The target is a pectinesterase inhibitor domain-containing protein from lamiids; the sequence shown may be one domain of it.

Target sequence: MVDAVTKKTVEIMDSIKELEKTNPEWIVPLSECSMFYYAVLKAAVPEAIAGLKKGVPKFAEMGMEDAAVEAETCEYSLKENGLNSPLSEKNTEIMDLSAVAKSIIRMLL

Starting binder, a 78-residue minibinder: QTKREQWRDPRLALAKVALKELQAGNTDAEYVHNVLLDYFKEHMPGVTDPDDVYRILKFIGALAGFAEMVRKEKEAAQ

Every structure and every verdict on binding described here was inferred by computation, and none was measured in a laboratory.

The first candidate carried two mutations, W7M and Y54R. In the starting binder, W7 on the first helix packed against the target's E65 and V69, while Y54 on the third helix hydrogen-bonded to the target's E47 and packed on its M62. The pair was predicted to be advantageous, and this candidate became the current lead. M7 kept V69 but lost E65. R54 formed a salt bridge with E47 and packed on the target's F59. Nearby, the binder's R4 gained a salt bridge with E65. A positive side chain opposite acidic E47 is a plausible source of the gain, though the two mutations were not separated.

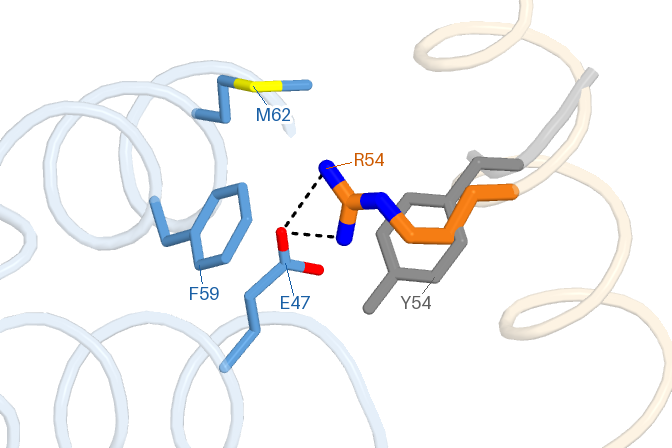
Close-up of Y54R with the target's E47, F59 and M62; the old side chain is gray, the new one orange and the target's residues blue. The close-ups each come from a single predicted structure, whose polar contacts are dashed; some don't hold up in repeat predictions, and the text doesn't count them.

Next came A18V, K58R and M69K, made together on that lead. A18, on the first helix, packed on the target's M35. On the third helix, K58 made only marginal contact with A43 and E47, and M69 packed on Y38. Predicted affinity increased, so all three mutations were carried forward. V18 still packed on M35, R58 gained a salt bridge with E47, and K69 stayed on Y38 despite sitting near the target's K17, another positive charge. The backbone hydrogen bond from the binder's G65 to Y38 disappeared. Valine offers M35 more nonpolar surface than alanine does, which may have helped, but the credit cannot be divided.

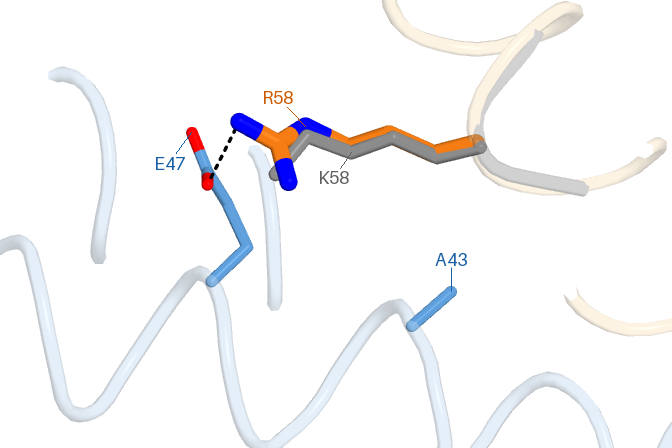
Close-up of K58R with the target's A43 and E47.

The third candidate combined E5D, L12F and D51T. In the current lead, E5 lay at the edge of contact with the target's E72, L12 packed on F36, T73 and Y76, and D51 packed on M62. This set was predicted to be harmful, and the lead stayed as it was. D5 now sat close to E72, negative beside negative. F12 kept T73 and reached S77 and E80, but gave up F36 and Y76. T51 still packed on M62. The bulkier ring at position 12 may have fitted less well, although the like charges at position 5 are also suspect.

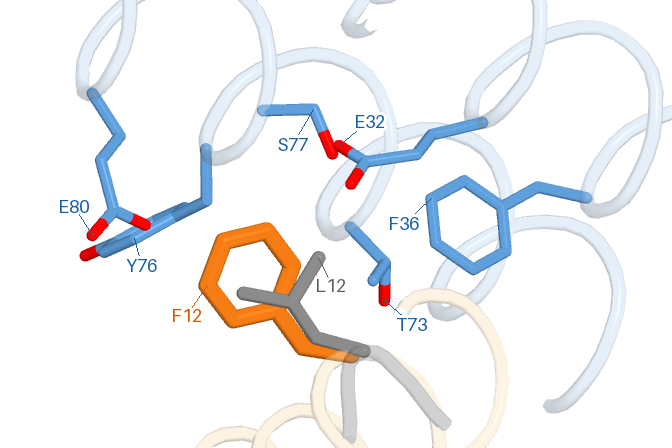
Close-up of L12F with the target's E32, F36, T73, Y76, S77 and E80.

D51N and L63R followed, both on the third helix. D51 packed on the target's M62, and L63 packed on M35. The candidate scored far below the lead in the predictions and was set aside. The whole binder shifted in its modelled pose. N51 lost steady contact, while R63 packed on F36 and formed a salt bridge with E70. The binder's R4 and R8 both lost their salt bridges with E72, and K16 lost its bridge with E32. Putting a long, charged side chain where a nonpolar one had been probably disturbed the fit, and the new salt bridge did not make up for it.

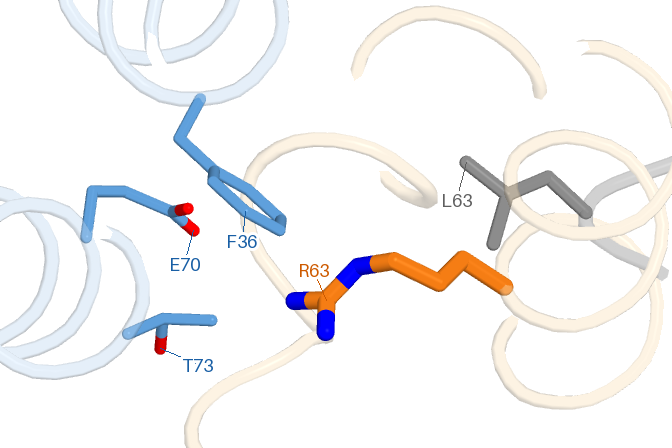
Close-up of L63R, with the old binder laid onto the new pose, and the target's F36, E70 and T73.

The fifth candidate tested E5I, R8Q and A15S, all on the first helix. E5 was still only grazing E72. R8 made a salt bridge with E72 and packed on the target's T73 and Y76, and A15 packed on M35 and F36. Together the mutations were predicted to be severely damaging, and the lead was kept. I5 had no steady contact. Q8 held on to T73 and Y76 but, being uncharged, lost the salt bridge. S15 touched the same two residues as before. The missing positive charge opposite E72 is the clearest change, though not a proven cause.

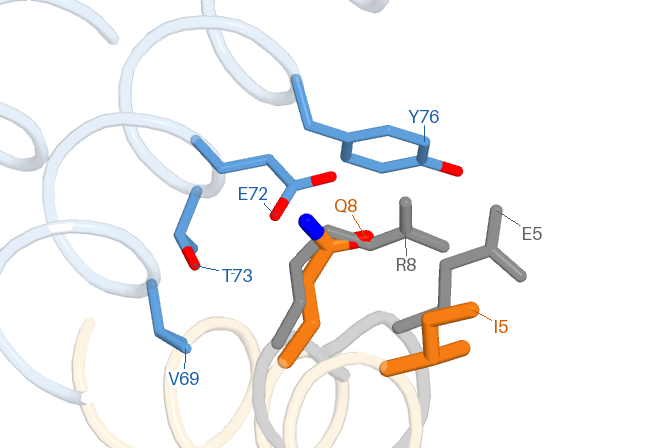
Close-up of R8Q and E5I with the target's V69, E72, T73 and Y76.

A single mutation came next, L12A. In the lead, L12 packed on the target's F36, T73 and Y76. The change was predicted to be tolerated, with affinity about the same, and the lead was left unchanged. A12 only grazed F36 and T73, while the binder's R8 now packed on E72. Since so much contact vanished at so little predicted cost, the leucine's packing here seems to contribute less than its contacts suggest.

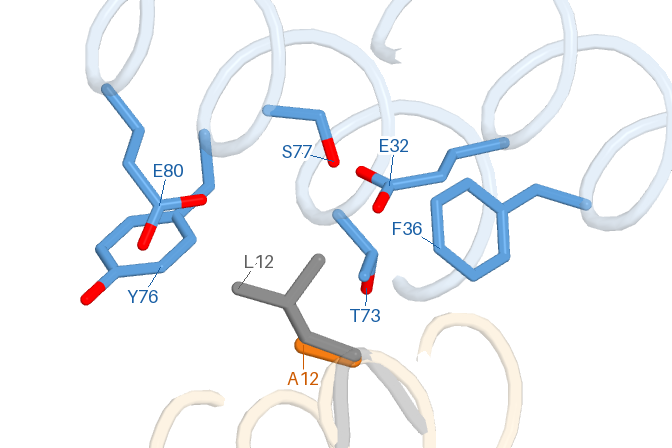
Close-up of L12A with the target's E32, F36, T73, Y76, S77 and E80.

Further along the first helix, L19T replaced a leucine that packed on the target's V28 and S31. Predicted affinity decreased, and the lead stood. T19 made a hydrogen bond to E32 but lost both packing contacts, and the neighboring A15 no longer packed on M35. Because this mutation was made alone, the result can be assigned to it: threonine is smaller and more polar than leucine, and one hydrogen bond apparently did not repay the lost nonpolar packing.

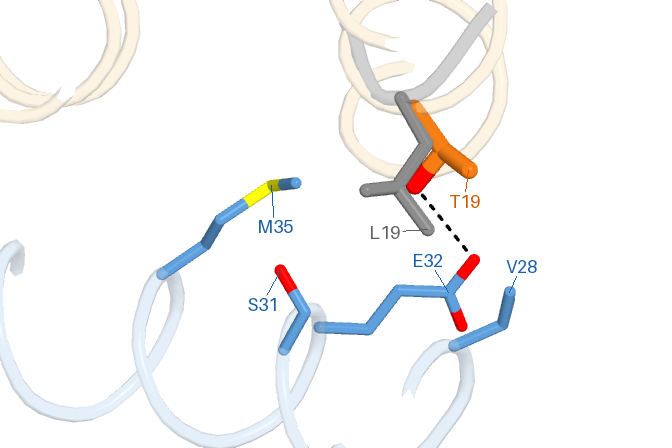
Close-up of L19T with the target's V28, S31, E32 and M35.

Another candidate joined A15L, K16N and R54L. A15 packed on M35 and F36, K16 made salt bridges with the target's E32 and E80, and R54 made one with E47. The combination was predicted to be strongly harmful and was not adopted. L15 kept its two partners and added E32, yet N16 only brushed E32 and L54 only brushed M62. The binder's R8 also lost its salt bridge with E72. Removing two positive charges that faced acidic residues is a likely reason, with the larger side chain at position 15 a possible contributor.

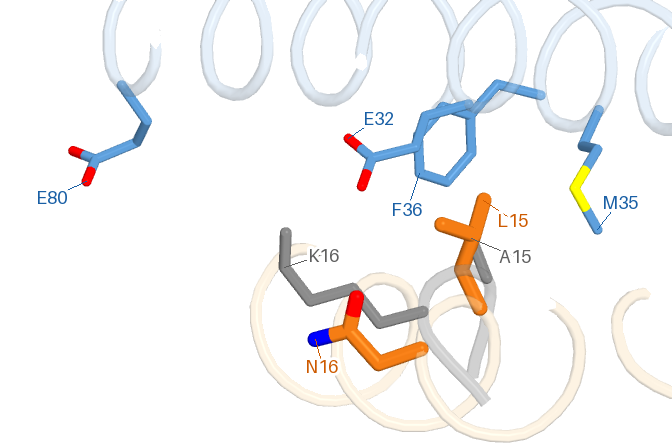
Close-up of A15L and K16N with the target's E32, M35, F36 and E80.

P10N changed a first-helix residue that had no steady contact with the target. It was predicted to be helpful, and the candidate became the new current lead. N10 did not touch the target either. Elsewhere, the binder's R55 gained a salt bridge with E65, and the side chain of R58 hydrogen-bonded to the backbone of A43; in exchange, R4 lost its salt bridge with E65 and L12 its packing on T73. These shifts do not clearly explain the gain. Proline is often awkward within a helix, so an effect on the binder's own shape is possible.

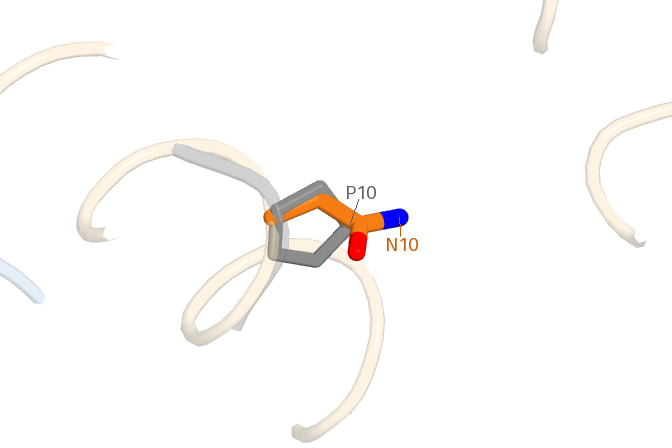
Close-up of P10N; no target residue is close enough to be drawn.

On this new lead, the tenth candidate paired R11M with L12D. R11 made salt bridges with the target's D66 and E70 and packed on V69, and L12 packed on F36 and Y76. The predictions placed it far below the lead, which remained in place. M11 kept only faint contact with F36, V69 and E70. D12 packed on T73 and Y76 but lay close to E32 and E80, both also negative. The binder lost a positive charge and gained a negative one against an acidic surface, a likely reason for the drop, although the mutations were not tested apart.

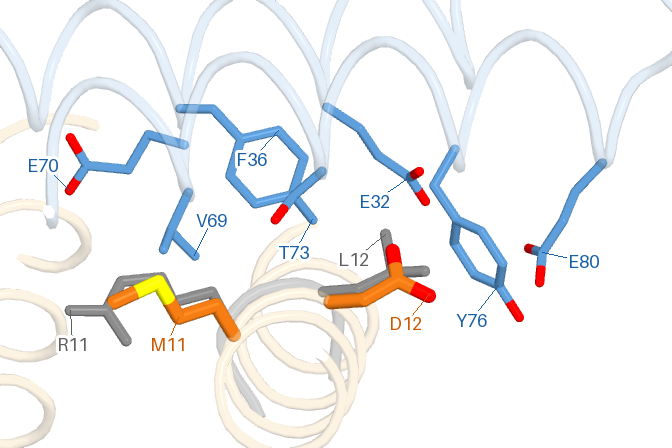
Close-up of L12D and R11M with the target's E32, F36, V69, E70, T73, Y76 and E80.

Q23N altered a residue at the far end of the first helix that just reached the target's V28. Predicted affinity was essentially unchanged, so the lead was retained. N23 lost that faint contact, while the binder's L19 picked up packing on E32 and M35. The original side chain had little contact to lose, which fits the neutral result.

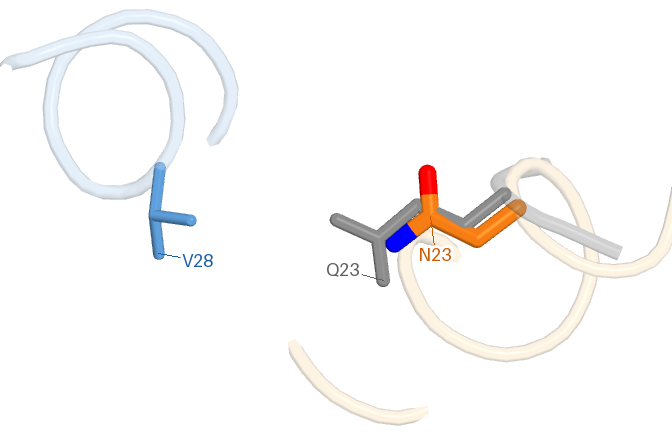
Close-up of Q23N with the target's V28.

A15Q, Q23F and G65V were then combined. A15 packed on M35 and F36, Q23 barely reached V28, and G65, on the third helix, lay just within reach of Y38. This candidate was predicted to be much worse, and the lead did not change. Q15 formed a hydrogen bond to E32 and packed on E32 and F36, but lost M35. F23 had no steady contact, and V65 packed on Y38. The binder's K16 lost its salt bridge with E32, and L19 let go of V28 and S31. A longer, polar side chain at position 15 may have upset its surroundings, but the other two mutations cannot be cleared.

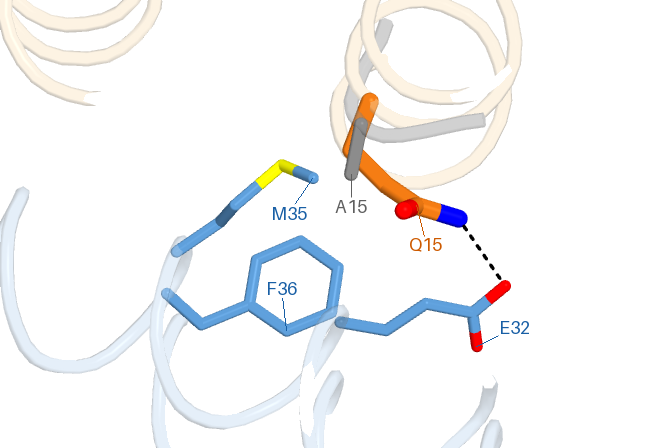
Close-up of A15Q with the target's E32, M35 and F36.

The next mutation, R58M, stood alone. R58 hydrogen-bonded through its side chain to the backbone of A43 and packed on the target's E47. The substitution was predicted to be harmless, with no real change in affinity, and the lead was kept. M58 packed on both A43 and E47, while the binder's E73 lost its salt bridge with K17. Arginine's charge and hydrogen bond at position 58 therefore appear to add little.

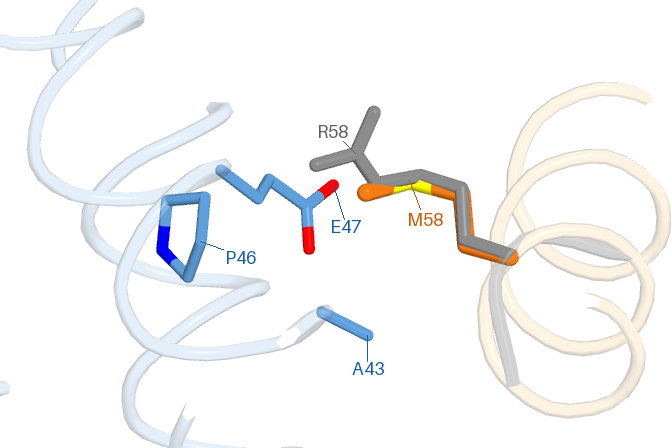
Close-up of R58M with the target's A43, P46 and E47.

M7Y, L12A and R58K were tried together. M7 packed on V69, L12 on F36 and Y76, and R58 made the contacts just described. The candidate scored below the lead in the predictions and was dropped. Y7 still packed on V69, A12 only skimmed F36 and T73, and K58 packed on E47 and formed a salt bridge with it. The E73 salt bridge with K17 was lost again. L12A had looked neutral alone on the earlier lead, so the bulkier, more polar tyrosine is a reasonable suspect, but no more than that.

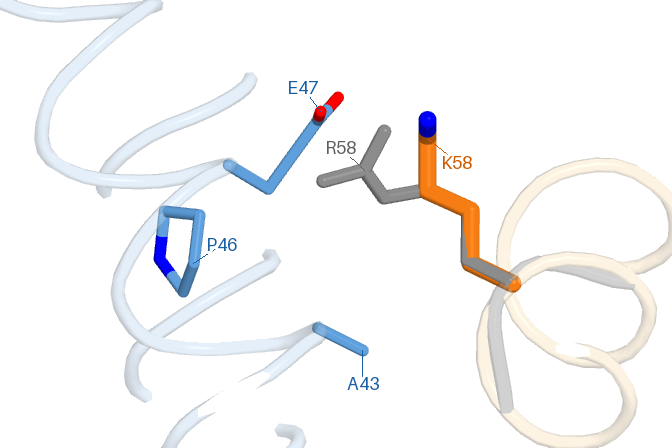
Close-up of R58K with the target's A43, P46 and E47.

Another trio was R4K, F66Q and E73L. R4 made a salt bridge with E72 and packed on V69 and E72; F66 packed on S34, M35 and Y38; E73 made a salt bridge with the target's K17. The set was predicted to be highly damaging, and the lead survived. K4 kept its salt bridge and V69. Q66 kept only Y38, and L73 touched nothing steadily. Swapping an aromatic side chain for a polar one beside M35 and Y38 probably hurt, though the lost charge at position 73 may have added to it.

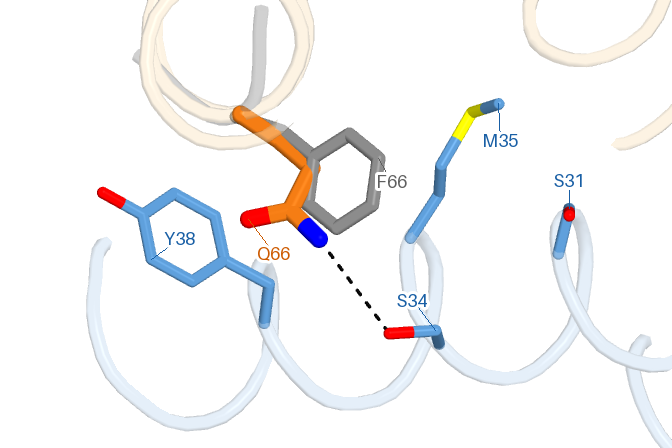
Close-up of F66Q with the target's S31, S34, M35 and Y38.

R58H returned to position 58, where R58 hydrogen-bonded to the backbone of A43 and packed on E47. It was predicted to be tolerated, again with about the same affinity, and the lead was not replaced. H58 barely met A43 and E47. Even with most of the contact gone, the prediction hardly moved, consistent with a position that matters little.

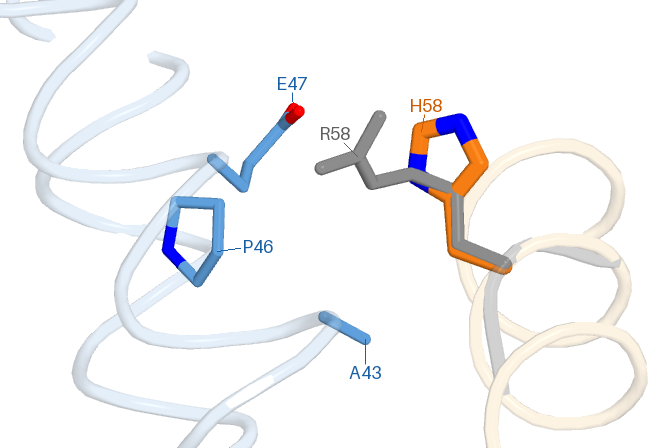
Close-up of R58H with the target's A43, P46 and E47.

The best design overall was therefore the candidate that introduced P10N. It carried W7M, P10N, A18V, Y54R, K58R and M69K, and its predicted affinity was far above that of the starting binder.

Final binder sequence: QTKREQMRDNRLALAKVVLKELQAGNTDAEYVHNVLLDYFKEHMPGVTDPDDVRRILRFIGALAGFAEKVRKEKEAAQ

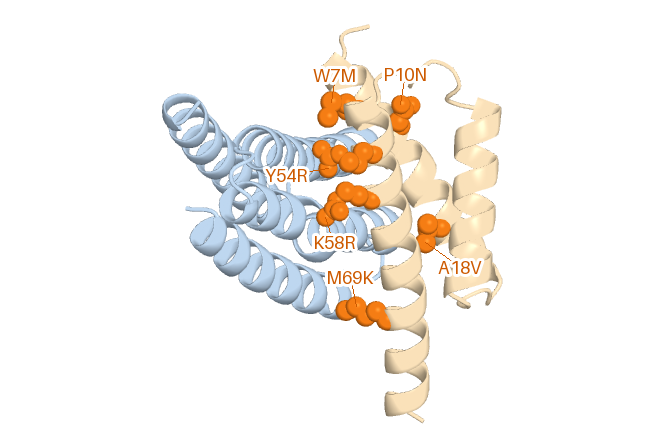
The whole final complex, with the target pale blue, the binder pale orange and the side chains that differ from the start shown as orange spheres.

Taken together, the predictions favor a binder that sets positive side chains against this target's acidic residues and nonpolar ones around M35. On the first helix, R4, R8, R11 and K16 face E72, D66, E70 and E32; on the third, R54 and R55 face E47, E65 and D66. Neutral replacements at 8, 11, 16 and 54 appeared only in candidates predicted to be much worse, always with other mutations, so the case for charge is consistent but not isolated. A negative side chain at position 12, near E32 and E80, is best avoided.

The nonpolar contacts come from A15, V18 and L19 on the first helix and F59, A62, L63 and F66 on the third. Leucine at 19 has the clearest support, because threonine was tested alone. Polar or charged replacements at 63 and 66 are discouraged, though both were tested in company. Position 15 seems to prefer alanine: serine, leucine and glutamine all appeared in poorly predicted sets, but none was tried alone.

Other positions are more forgiving. Alanine at 12, asparagine at 23, and methionine or histidine at 58 changed little by themselves, so a contact seen in a model is not necessarily one that matters. P10N teaches the converse: a residue that never touches the target can still change the predicted affinity.